Scientist: The feature that catches my eye on this target is a phenylalanine standing out on a strand, between acidic loop residues and a polar stretch, with room for a binder to gather around it. The protein is a fibronectin type III-like domain-containing protein from Enterococcus, and I have a two-helix minibinder of 65 residues to start from.

Target sequence: MSYTTFSMSPISIKEKGKNCLKVTTTVSNKGSRDGYEVVQLYIGAQYGRYIRPTKDLVAYKKVFVKSGDSVTVSFELTNKDFKYYDEEFNEIIDDGAYWIMVGNDSSQALTNKEEIEVRINE

Starting binder sequence: QSHAKFSPADEAILASIIYYFYLFLRISKGSKKGKNGKERKKREKVRAEILARLLRDLAVFIAQA

Structure prediction before any mutation:
């Protein structure tokens, strides 16, 4: 748990070439103490051929933010981040809509999200 | 029927941990003895990937604590 108060900007998602997305947020330390924030990136498929978690952690970054400062945090998502496994442990990816969600331990997780469309063979 | 309430952040990371832990148990049970070298190699690779995801999720969970 951090001993200060953090806030996050709404995420921004931009295409960085084919099959690569850049997800960006800004973390601000609104408290009076320096501290760390663990920024977590989840995906949630709205459709799945097989059982998978509704929130799949695909990346995280731990950032140090001085009191009164802000830090920009970015993640890159590629096709491999959307994979999961069928019942024979073959790697598969479902086309369709996904939620991209950013969370932290200050409980602003999963409301900071955007919807994207994934089309692997298109 | 009982239920427990978790913070949204706790629920997300725990769901991911439970999923990968269950996958790890399933693939480890089936990979005890391989009769096909190609099939065994595939399962070993997937098991290693699942374990890596599980360990990463656990590291994140600990970092939040």
């Amino acid at each position: 748990m951090s001993y200060t108060t953090f806030s996050m900007s709404p995420i921004s998602i931009k295409e960085k070439g084919k099959n690569c997305l850049k997800v960006t947020t800004t973390v601000s330390n609104k408290g009076s103490r320096d501290g760390y924030e663990v920024v977590q990136l989840y995906i949630g498929a709205q459709y799945g051929r097989y059982i998978r978690p509704t929130k799949d952690l695909v990346a995280y970054k731990k950032v140090f933010v001085k009191s009164g400062d802000s830090v920009t945090v970015s993640f890159e998502l590629t096709n491999k981040d959307f994979k999961y496994y069928d019942e024979e442990f073959n790697e598969i990816i479902d086309d369709g809509a996904y939620w991209i969600m950013v969370g932290n331990d200050s409980s602003q997780a999963l409301t900071n999200k955007e919807e994207i469309e994934v089309r692997i063979n298109e | 029927q009982s239920h427990a309430k978790f913070s949204p952040a706790d629920e997300a990371i725990l769901a991911s941990i439970i999923y990968y832990f269950y996958l790890f148990l399933r693939i480890s049970k089936g990979s005890k003895k391989g009769k096909n070298g190609k099939e065994r190699k595939k399962r070993e690779k997937v098991r290693a990937e699942i374990l890596a995801r599980l360990l990463r999720d656990l590291a994140v969970f600990i970092a939040q604590a």

Colleague: That phenylalanine is the target's Phe89, and in the starting model the binder's Leu23, Arg26, Ile27, Val46 and Ile50 all touch it. Further along, the binder's Tyr20 hydrogen-bonds to the target's Asp56, and Arg53 and Arg56 reach the strand from Leu57 to Tyr60. Keep in mind that every structure and every outcome here comes from a prediction model; no assay has measured any of it.

Scientist: Start with Ala9Val. Ala9 is in the loop before the binder's first helix and only grazes the target's Tyr42, Asn104 and Ala109. How would the substitution change the binder's predicted engagement with the target?

Colleague: It strengthens predicted engagement, so Val9 becomes part of the template. Val9 itself has no steady contact with the target. The visible change is next door, where the binder's Asp10 now hydrogen-bonds to Ser106, to both its side chain and its backbone. The larger residue may favor a loop shape that helps Asp10, but that is an inference.

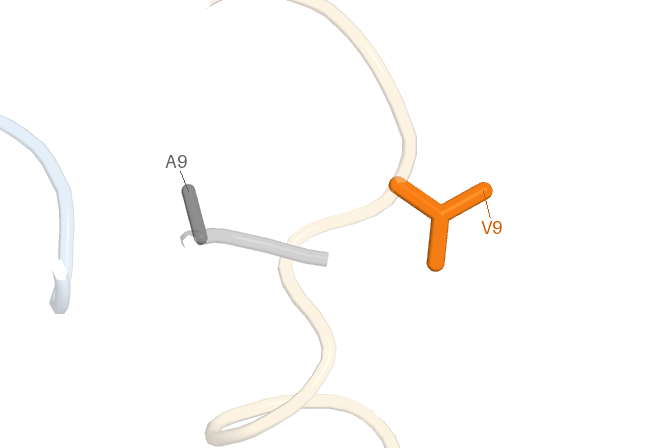
Close-up of Ala9Val, with the old side chain in gray and the new one in orange; target residues are blue in these close-ups, though none is near enough to be drawn here. Only one of the repeated predictions is pictured each time, with dashes for its possible hydrogen bonds; the discussion ignores those that don't recur across predictions.

Scientist: Next, Ala12Thr on the first helix. In the template, Ala12 rests against the target's Lys55. Does threonine bring about stronger predicted binding than the template's?

Colleague: No; predicted binding matches the template, and Ala12 stays. Thr12 touches both Lys55 and Ser106 and hydrogen-bonds to each. Those polar contacts probably cost about as much as they return, since both partners can also bond to water.

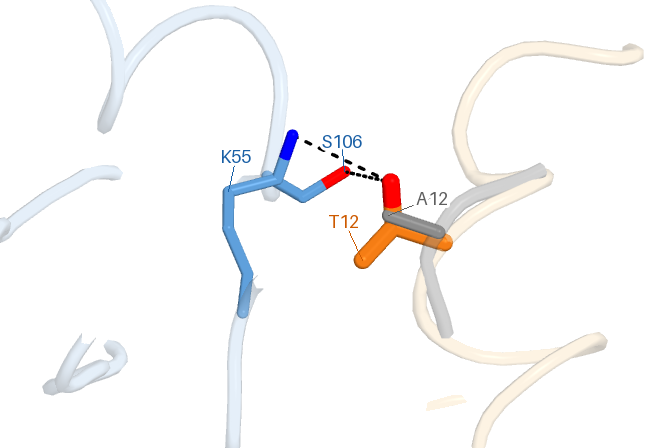
Close-up of Ala12Thr, with the target's Lys55 and Ser106.

Scientist: Now Ile27Val, also on the first helix, where Ile27 lies against Phe89. Tell me if the substitution compromises predicted binding.

Colleague: No, predicted binding is intact, though not improved, so the template keeps Ile27. Val27 still meets Phe89, while the binder's Ile50 loses its own contact with that ring. Valine is only slightly smaller and just as greasy, which probably explains the small effect.

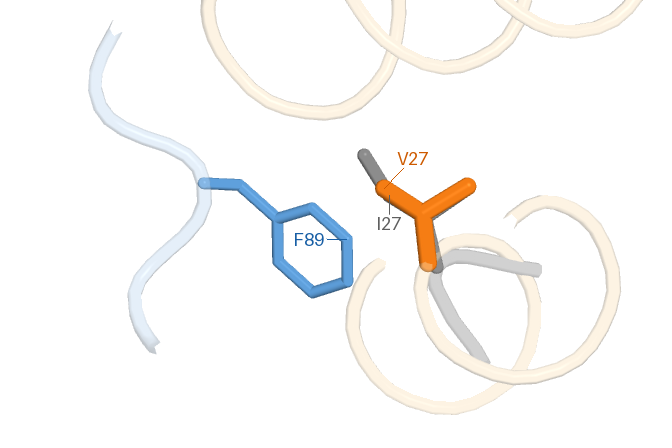
Close-up of Ile27Val, with the target's Phe89.

Scientist: On the second helix, Arg56 hydrogen-bonds to the backbone of the target's Leu57 and Val58 and lies against Leu57, Val58 and Tyr60. Is predicted binding preserved, improved or reduced following Arg56Lys?

Colleague: Preserved, as far as the model can tell, and Arg56 remains. Lys56 covers the same three residues and keeps the hydrogen bond to the backbone of Val58, but not the one to Leu57. Lysine is also long and positively charged, so it can plausibly stand in for arginine.

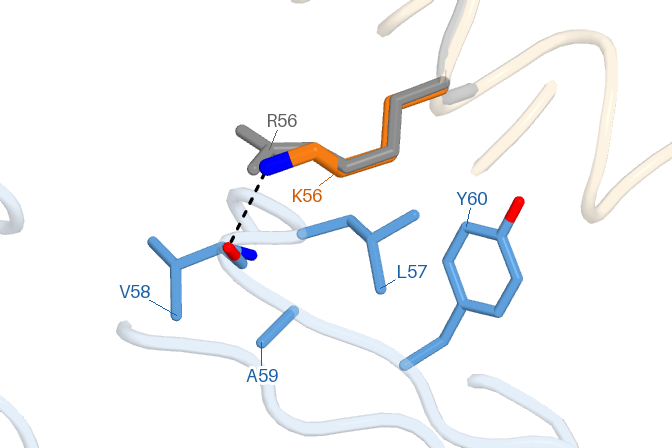
Close-up of Arg56Lys, with the target's Leu57, Val58, Ala59 and Tyr60.

Scientist: The neighboring Asp57 makes only slight contact with the target's Leu57. When you compare Asp57Glu with the template, has predicted binding improved?

Colleague: No, the variant is predicted to be on a par, and Asp57 stays. Glu57 reaches Leu57 more fully, and the binder's Ser16 gains a hydrogen bond to the backbone of Lys55. But Glu57 also sits near the target's Asp56, and two negative charges repel, which may cancel the gains.

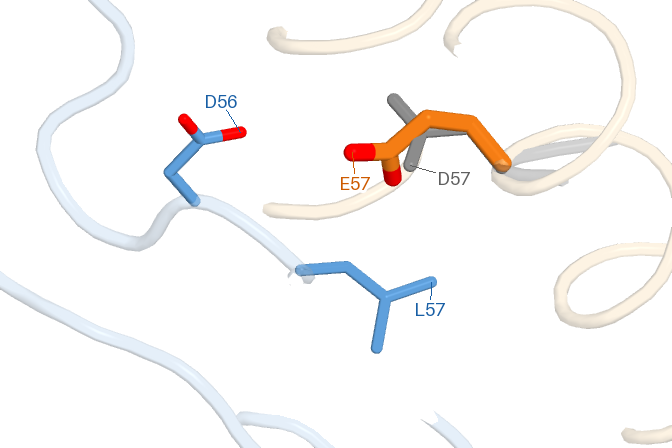
Close-up of Asp57Glu, with the target's Asp56 and Leu57.

Scientist: Then consider Asp57Asn at the same position, starting from the same slight contact with Leu57. How would that change predicted engagement?

Colleague: It strengthens predicted engagement, and Asn57 joins Val9 in the template. Asn57 settles against Leu57, even though the binder's Arg53 loses its salt bridge with Asp56. Asparagine is about the size of aspartate but uncharged, so the likely benefit is removing a negative charge close to Asp56. Glutamate, which keeps that charge, brings no such gain.

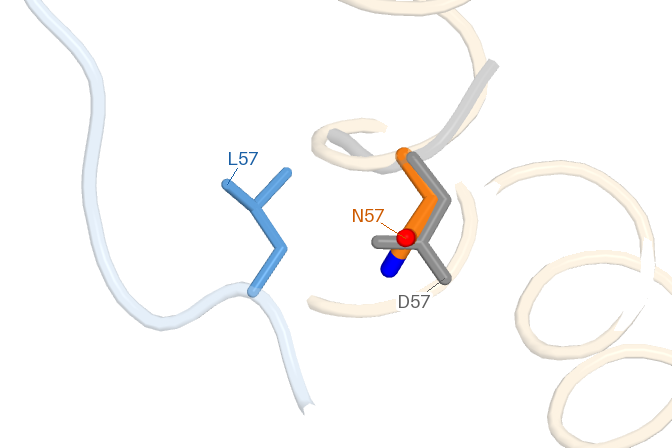
Close-up of Asp57Asn, with the target's Leu57.

Scientist: Back to Ile27, still against Phe89, and a deeper cut: Ile27Ala. Does it give stronger predicted binding than the template?

Colleague: No; the two are predicted to bind about equally, so Ile27 is kept. Ala27 still touches Phe89. Elsewhere, the binder's Lys42 gains a hydrogen bond to the backbone of Glu88, and Arg43 comes to lie against Phe89. Those additions may make up for the smaller side chain.

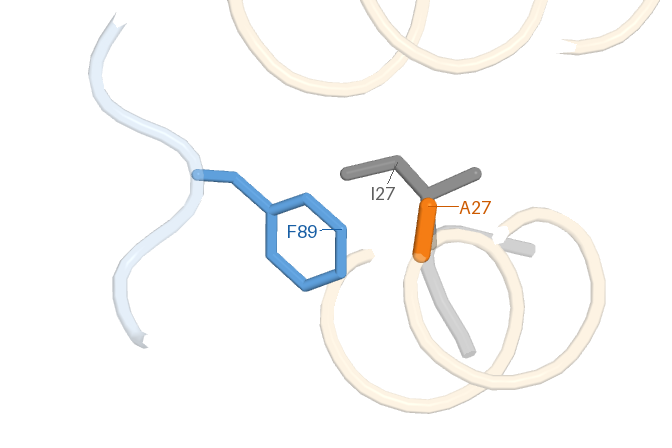
Close-up of Ile27Ala, with the target's Phe89.

Scientist: Tyr20 sits mid-way along the first helix, against the target's Pro53 and hydrogen-bonded to Asp56. Tell me if Tyr20Glu compromises predicted binding.

Colleague: Yes, predicted binding is compromised, and Tyr20 stays. Both of its contacts go, and Glu20 ends up near Asp56 with the same negative charge. Ile50 also leaves Tyr85, and Arg53 loses its hydrogen bond to the backbone of Lys83, while Lys42 gains one to the backbone of Glu88. The likeliest reason is charge repulsion where an aromatic residue had fitted.

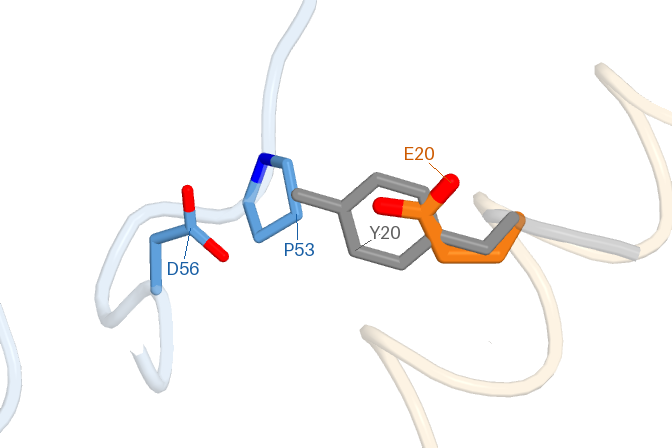
Close-up of Tyr20Glu, with the target's Pro53 and Asp56.

Scientist: In the current template, Arg53 on the second helix hydrogen-bonds to the backbone of Lys83 and lies against Tyr85, but its positive charge is close to that of Lys83. Is predicted binding preserved, improved or reduced following Arg53His?

Colleague: Preserved, so Arg53 is retained. His53 makes no steady contact with the target, and Arg56 loses its hydrogen bonds to the backbone of Leu57 and Val58. Ser16 also moves off Pro53. That looks like a lot to lose for no change in ranking. Relief from the like charge of Lys83 may offset some of it, but the contacts don't fully account for the result.

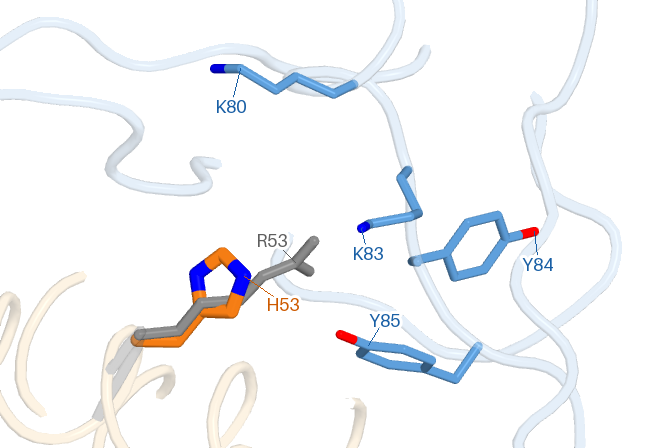
Close-up of Arg53His, with the target's Lys80, Lys83, Tyr84 and Tyr85.

Scientist: Ile27Val deserves another look, because the template now carries Asn57 as well as Val9. Ile27 still lies against Phe89. Does this variant compare any better with the template in predicted binding?

Colleague: No, it is again predicted to be on a par, and isoleucine stays. Val27 holds the same contact with Phe89, and nothing else at the interface changes. A slightly smaller greasy side chain seems to be enough here.

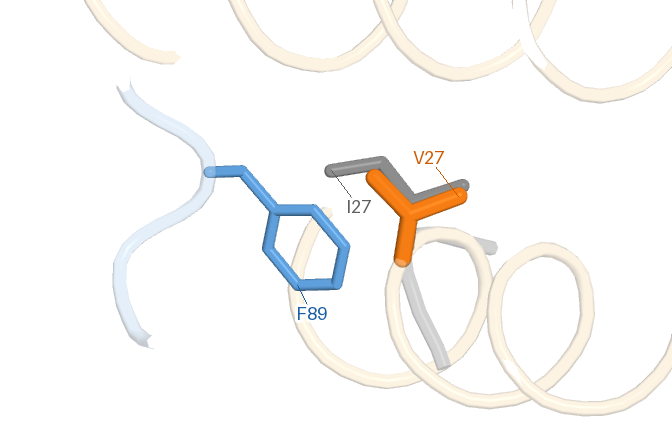
Close-up of Ile27Val on the template with Val9 and Asn57, showing the target's Phe89.

Scientist: One residue earlier, Arg26 lies against Phe89 and hydrogen-bonds to the backbone of the target's Glu87. How would Arg26Met change predicted engagement?

Colleague: It leaves predicted engagement unchanged, and Arg26 stays. Met26 keeps the contact with Phe89 but loses the hydrogen bond to Glu87. Methionine is flexible and greasy, so its fit against the aromatic ring may compensate for the lost polar contact.

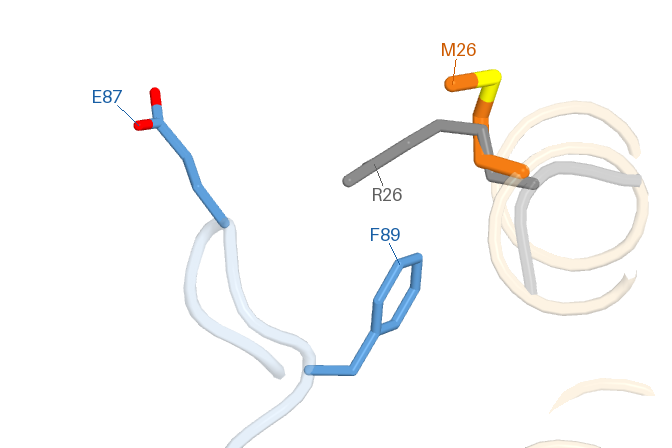
Close-up of Arg26Met, with the target's Glu87 and Phe89.

Scientist: Position 12 again, where Ala12 touches Lys55. Does Ala12Gln bring about stronger predicted binding than the template's?

Colleague: No; predicted binding matches the template, and alanine remains. Gln12 hydrogen-bonds to the side chain of Thr54 and the backbone of Lys55, and it also touches Ser106. As with threonine, new polar contacts bring no predicted gain, perhaps because they replace bonds to water.

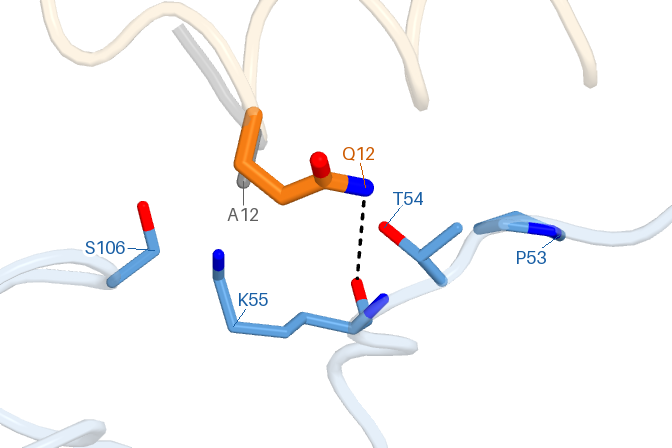
Close-up of Ala12Gln, with the target's Pro53, Thr54, Lys55 and Ser106.

Scientist: Val46 on the second helix touches both Tyr85 and Phe89. Tell me if Val46Phe, which puts another ring in that cluster, compromises predicted binding.

Colleague: It does; predicted binding weakens, and Val46 stays. Phe46 still touches Tyr85 and Phe89, but the binder's Leu23 and Ile50 both lose contact with Phe89. The extra bulk probably crowds out neighbors that were sharing the ring.

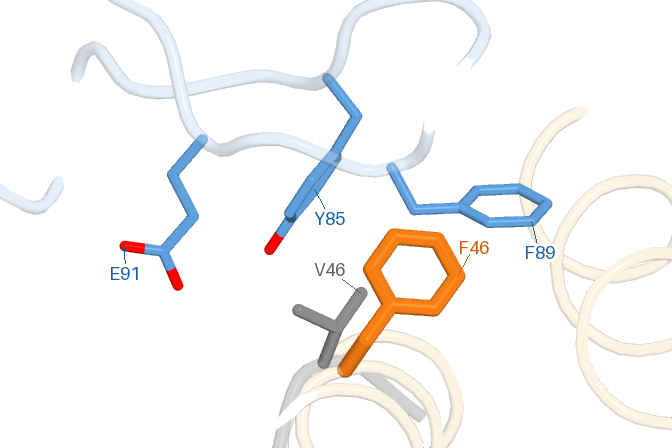
Close-up of Val46Phe, with the target's Tyr85, Phe89 and Glu91.

Scientist: Arg56 still hydrogen-bonds to the backbone of Leu57 and Val58 and covers Leu57, Val58 and Tyr60. Is predicted binding preserved, improved or reduced following Arg56Tyr?

Colleague: Reduced, so arginine stays. Tyr56 touches Leu57, Ala59 and Tyr60 and hydrogen-bonds to the backbone of Tyr60, but Asn57 loses its contact with Leu57. Arg53 trades its bond to the backbone of Lys83 for a salt bridge with Asp56 and a bond to the backbone of Leu57, and Ser16 gains a bond to the backbone of Lys55. By contact alone this doesn't look poor. Since lysine is tolerated here, a flexible, positively charged chain may simply suit the spot better than a rigid ring.

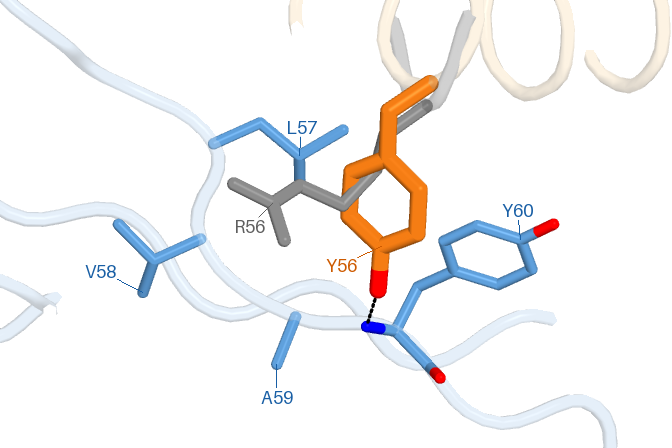
Close-up of Arg56Tyr, with the target's Leu57, Val58, Ala59 and Tyr60.

Scientist: Ser16 is on the first helix, against Pro53. When you compare Ser16Tyr with the template, has predicted binding improved?

Colleague: No, it has declined, and by a large margin in the predictions. Ser16 is kept. Tyr16 touches Pro53, Asp56 and Leu57, and Arg53 forms a salt bridge with Asp56. However, Ile13 comes away from Tyr42 and Leu57, and Tyr20 comes away from Pro53. The likely problem is size: a large side chain pushes established contacts aside.

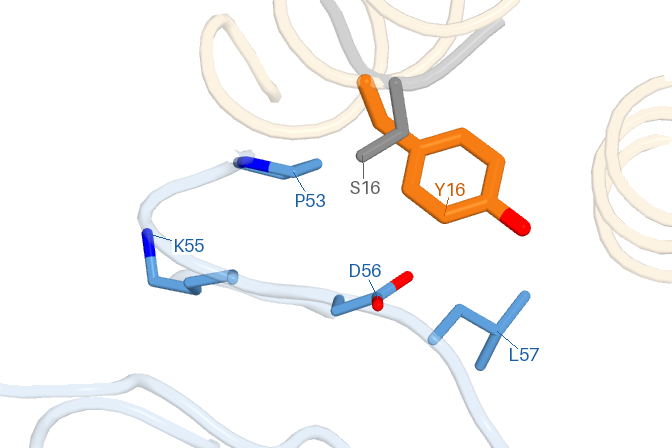
Close-up of Ser16Tyr, with the target's Pro53, Lys55, Asp56 and Leu57.

Scientist: What about a smaller polar residue there, Ser16Asn, with serine again starting against Pro53? How would it change predicted engagement?

Colleague: It strengthens predicted engagement, and Asn16 joins Val9 and Asn57 in the template. Asn16 keeps the contact with Pro53 and hydrogen-bonds to the backbone of both Lys55 and Leu57. Tyr19 loses Ile51, and Tyr20 loses Pro53. The new bonds to the backbone plausibly outweigh those losses, from a side chain much smaller than tyrosine.

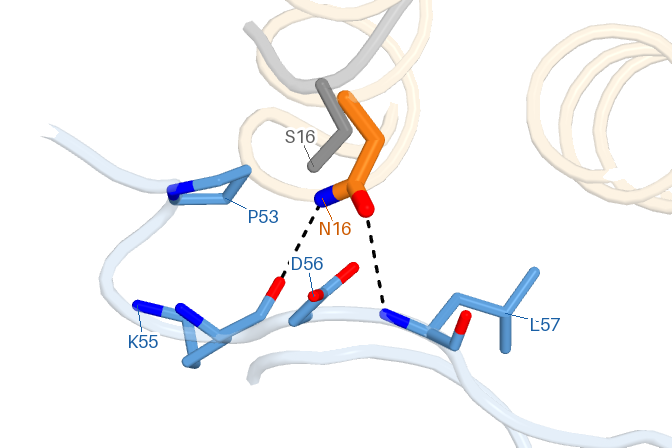
Close-up of Ser16Asn, with the target's Pro53, Lys55, Asp56 and Leu57.

Scientist: With Asn16 in place, return to Ile27 and its contact with Phe89. Does Ile27Val now give stronger predicted binding than the template?

Colleague: No; predicted binding matches it, and Ile27 stays. Val27 still touches Phe89, and Lys42 picks up a hydrogen bond to the backbone of Glu88. The two side chains are probably too alike for the model to separate.

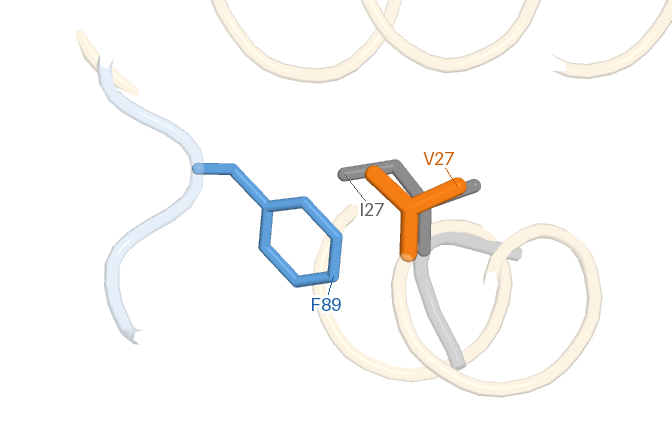
Close-up of Ile27Val on the template with Val9, Asn16 and Asn57, showing the target's Phe89.

Scientist: Near the end of the second helix, Gln64 hydrogen-bonds to the side chain of the target's Gln40 and the backbone of Asn104. Tell me if Gln64Asn compromises predicted binding.

Colleague: No, predicted binding is intact, but there is no gain, so Gln64 stays. The shorter Asn64 loses both hydrogen bonds and only brushes Met1, Val38, Gln40 and Asn104. Arg53 regains a salt bridge with Asp56, which may help to balance the loss.

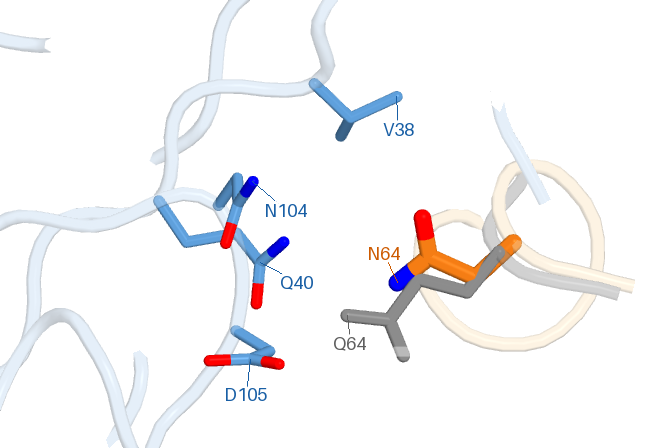
Close-up of Gln64Asn, with the target's Val38, Gln40, Asn104 and Asp105.

Scientist: So which design comes out best overall, and what has it kept?

Colleague: The best is the template as it now stands, Ala9Val/Ser16Asn/Asp57Asn. It is predicted to be far better than the starting design, and its modelled interface is confident.

Final binder sequence: QSHAKFSPVDEAILANIIYYFYLFLRISKGSKKGKNGKERKKREKVRAEILARLLRNLAVFIAQA

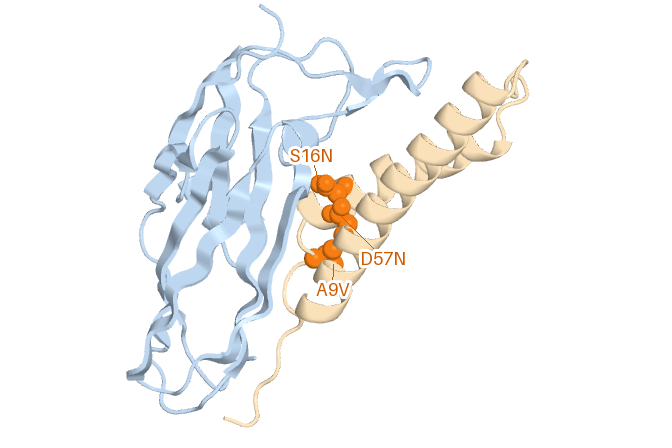
The whole final complex, with the target in pale blue, the binder in pale orange, and the side chains that differ from the start as orange spheres.

Scientist: What does this target want from a binder, then?

Colleague: Around Phe89, the predictions favor a greasy cluster of moderate size. Leu23, Ile27, Val46 and Ile50 supply it, along with Arg26. Position 27 tolerates valine or alanine and position 26 tolerates methionine, but phenylalanine at 46 appears to be too much. Leu23 and Ile50 are never varied, so their importance is inferred from contacts alone.

Near Asp56, the predictions favor avoiding added negative charge. Tyrosine suits position 20 far more plausibly than glutamate, and uncharged asparagine does better at 57 than aspartate or glutamate. Position 16 wants a compact polar side chain that can reach the backbone of Lys55 and Leu57: asparagine is favored over serine, and tyrosine is to be avoided.

Along the strand from Leu57 to Tyr60, position 56 favors a long, positively charged side chain, either arginine or lysine, over tyrosine. At the Ser106 end, valine at position 9 is favored, perhaps through its effect on Asp10, though that link is unproven.

Scientist: And the places where contacts change but the ranking doesn't?

Colleague: Those are positions 12, 53 and 64. Added hydrogen bonds at 12 bring no predicted gain, and lost ones at 53 and 64 bring no predicted harm. So counting contacts is a poor guide by itself. The predictions favor side chains that fit the space, respect the local charge and leave their neighbors in place.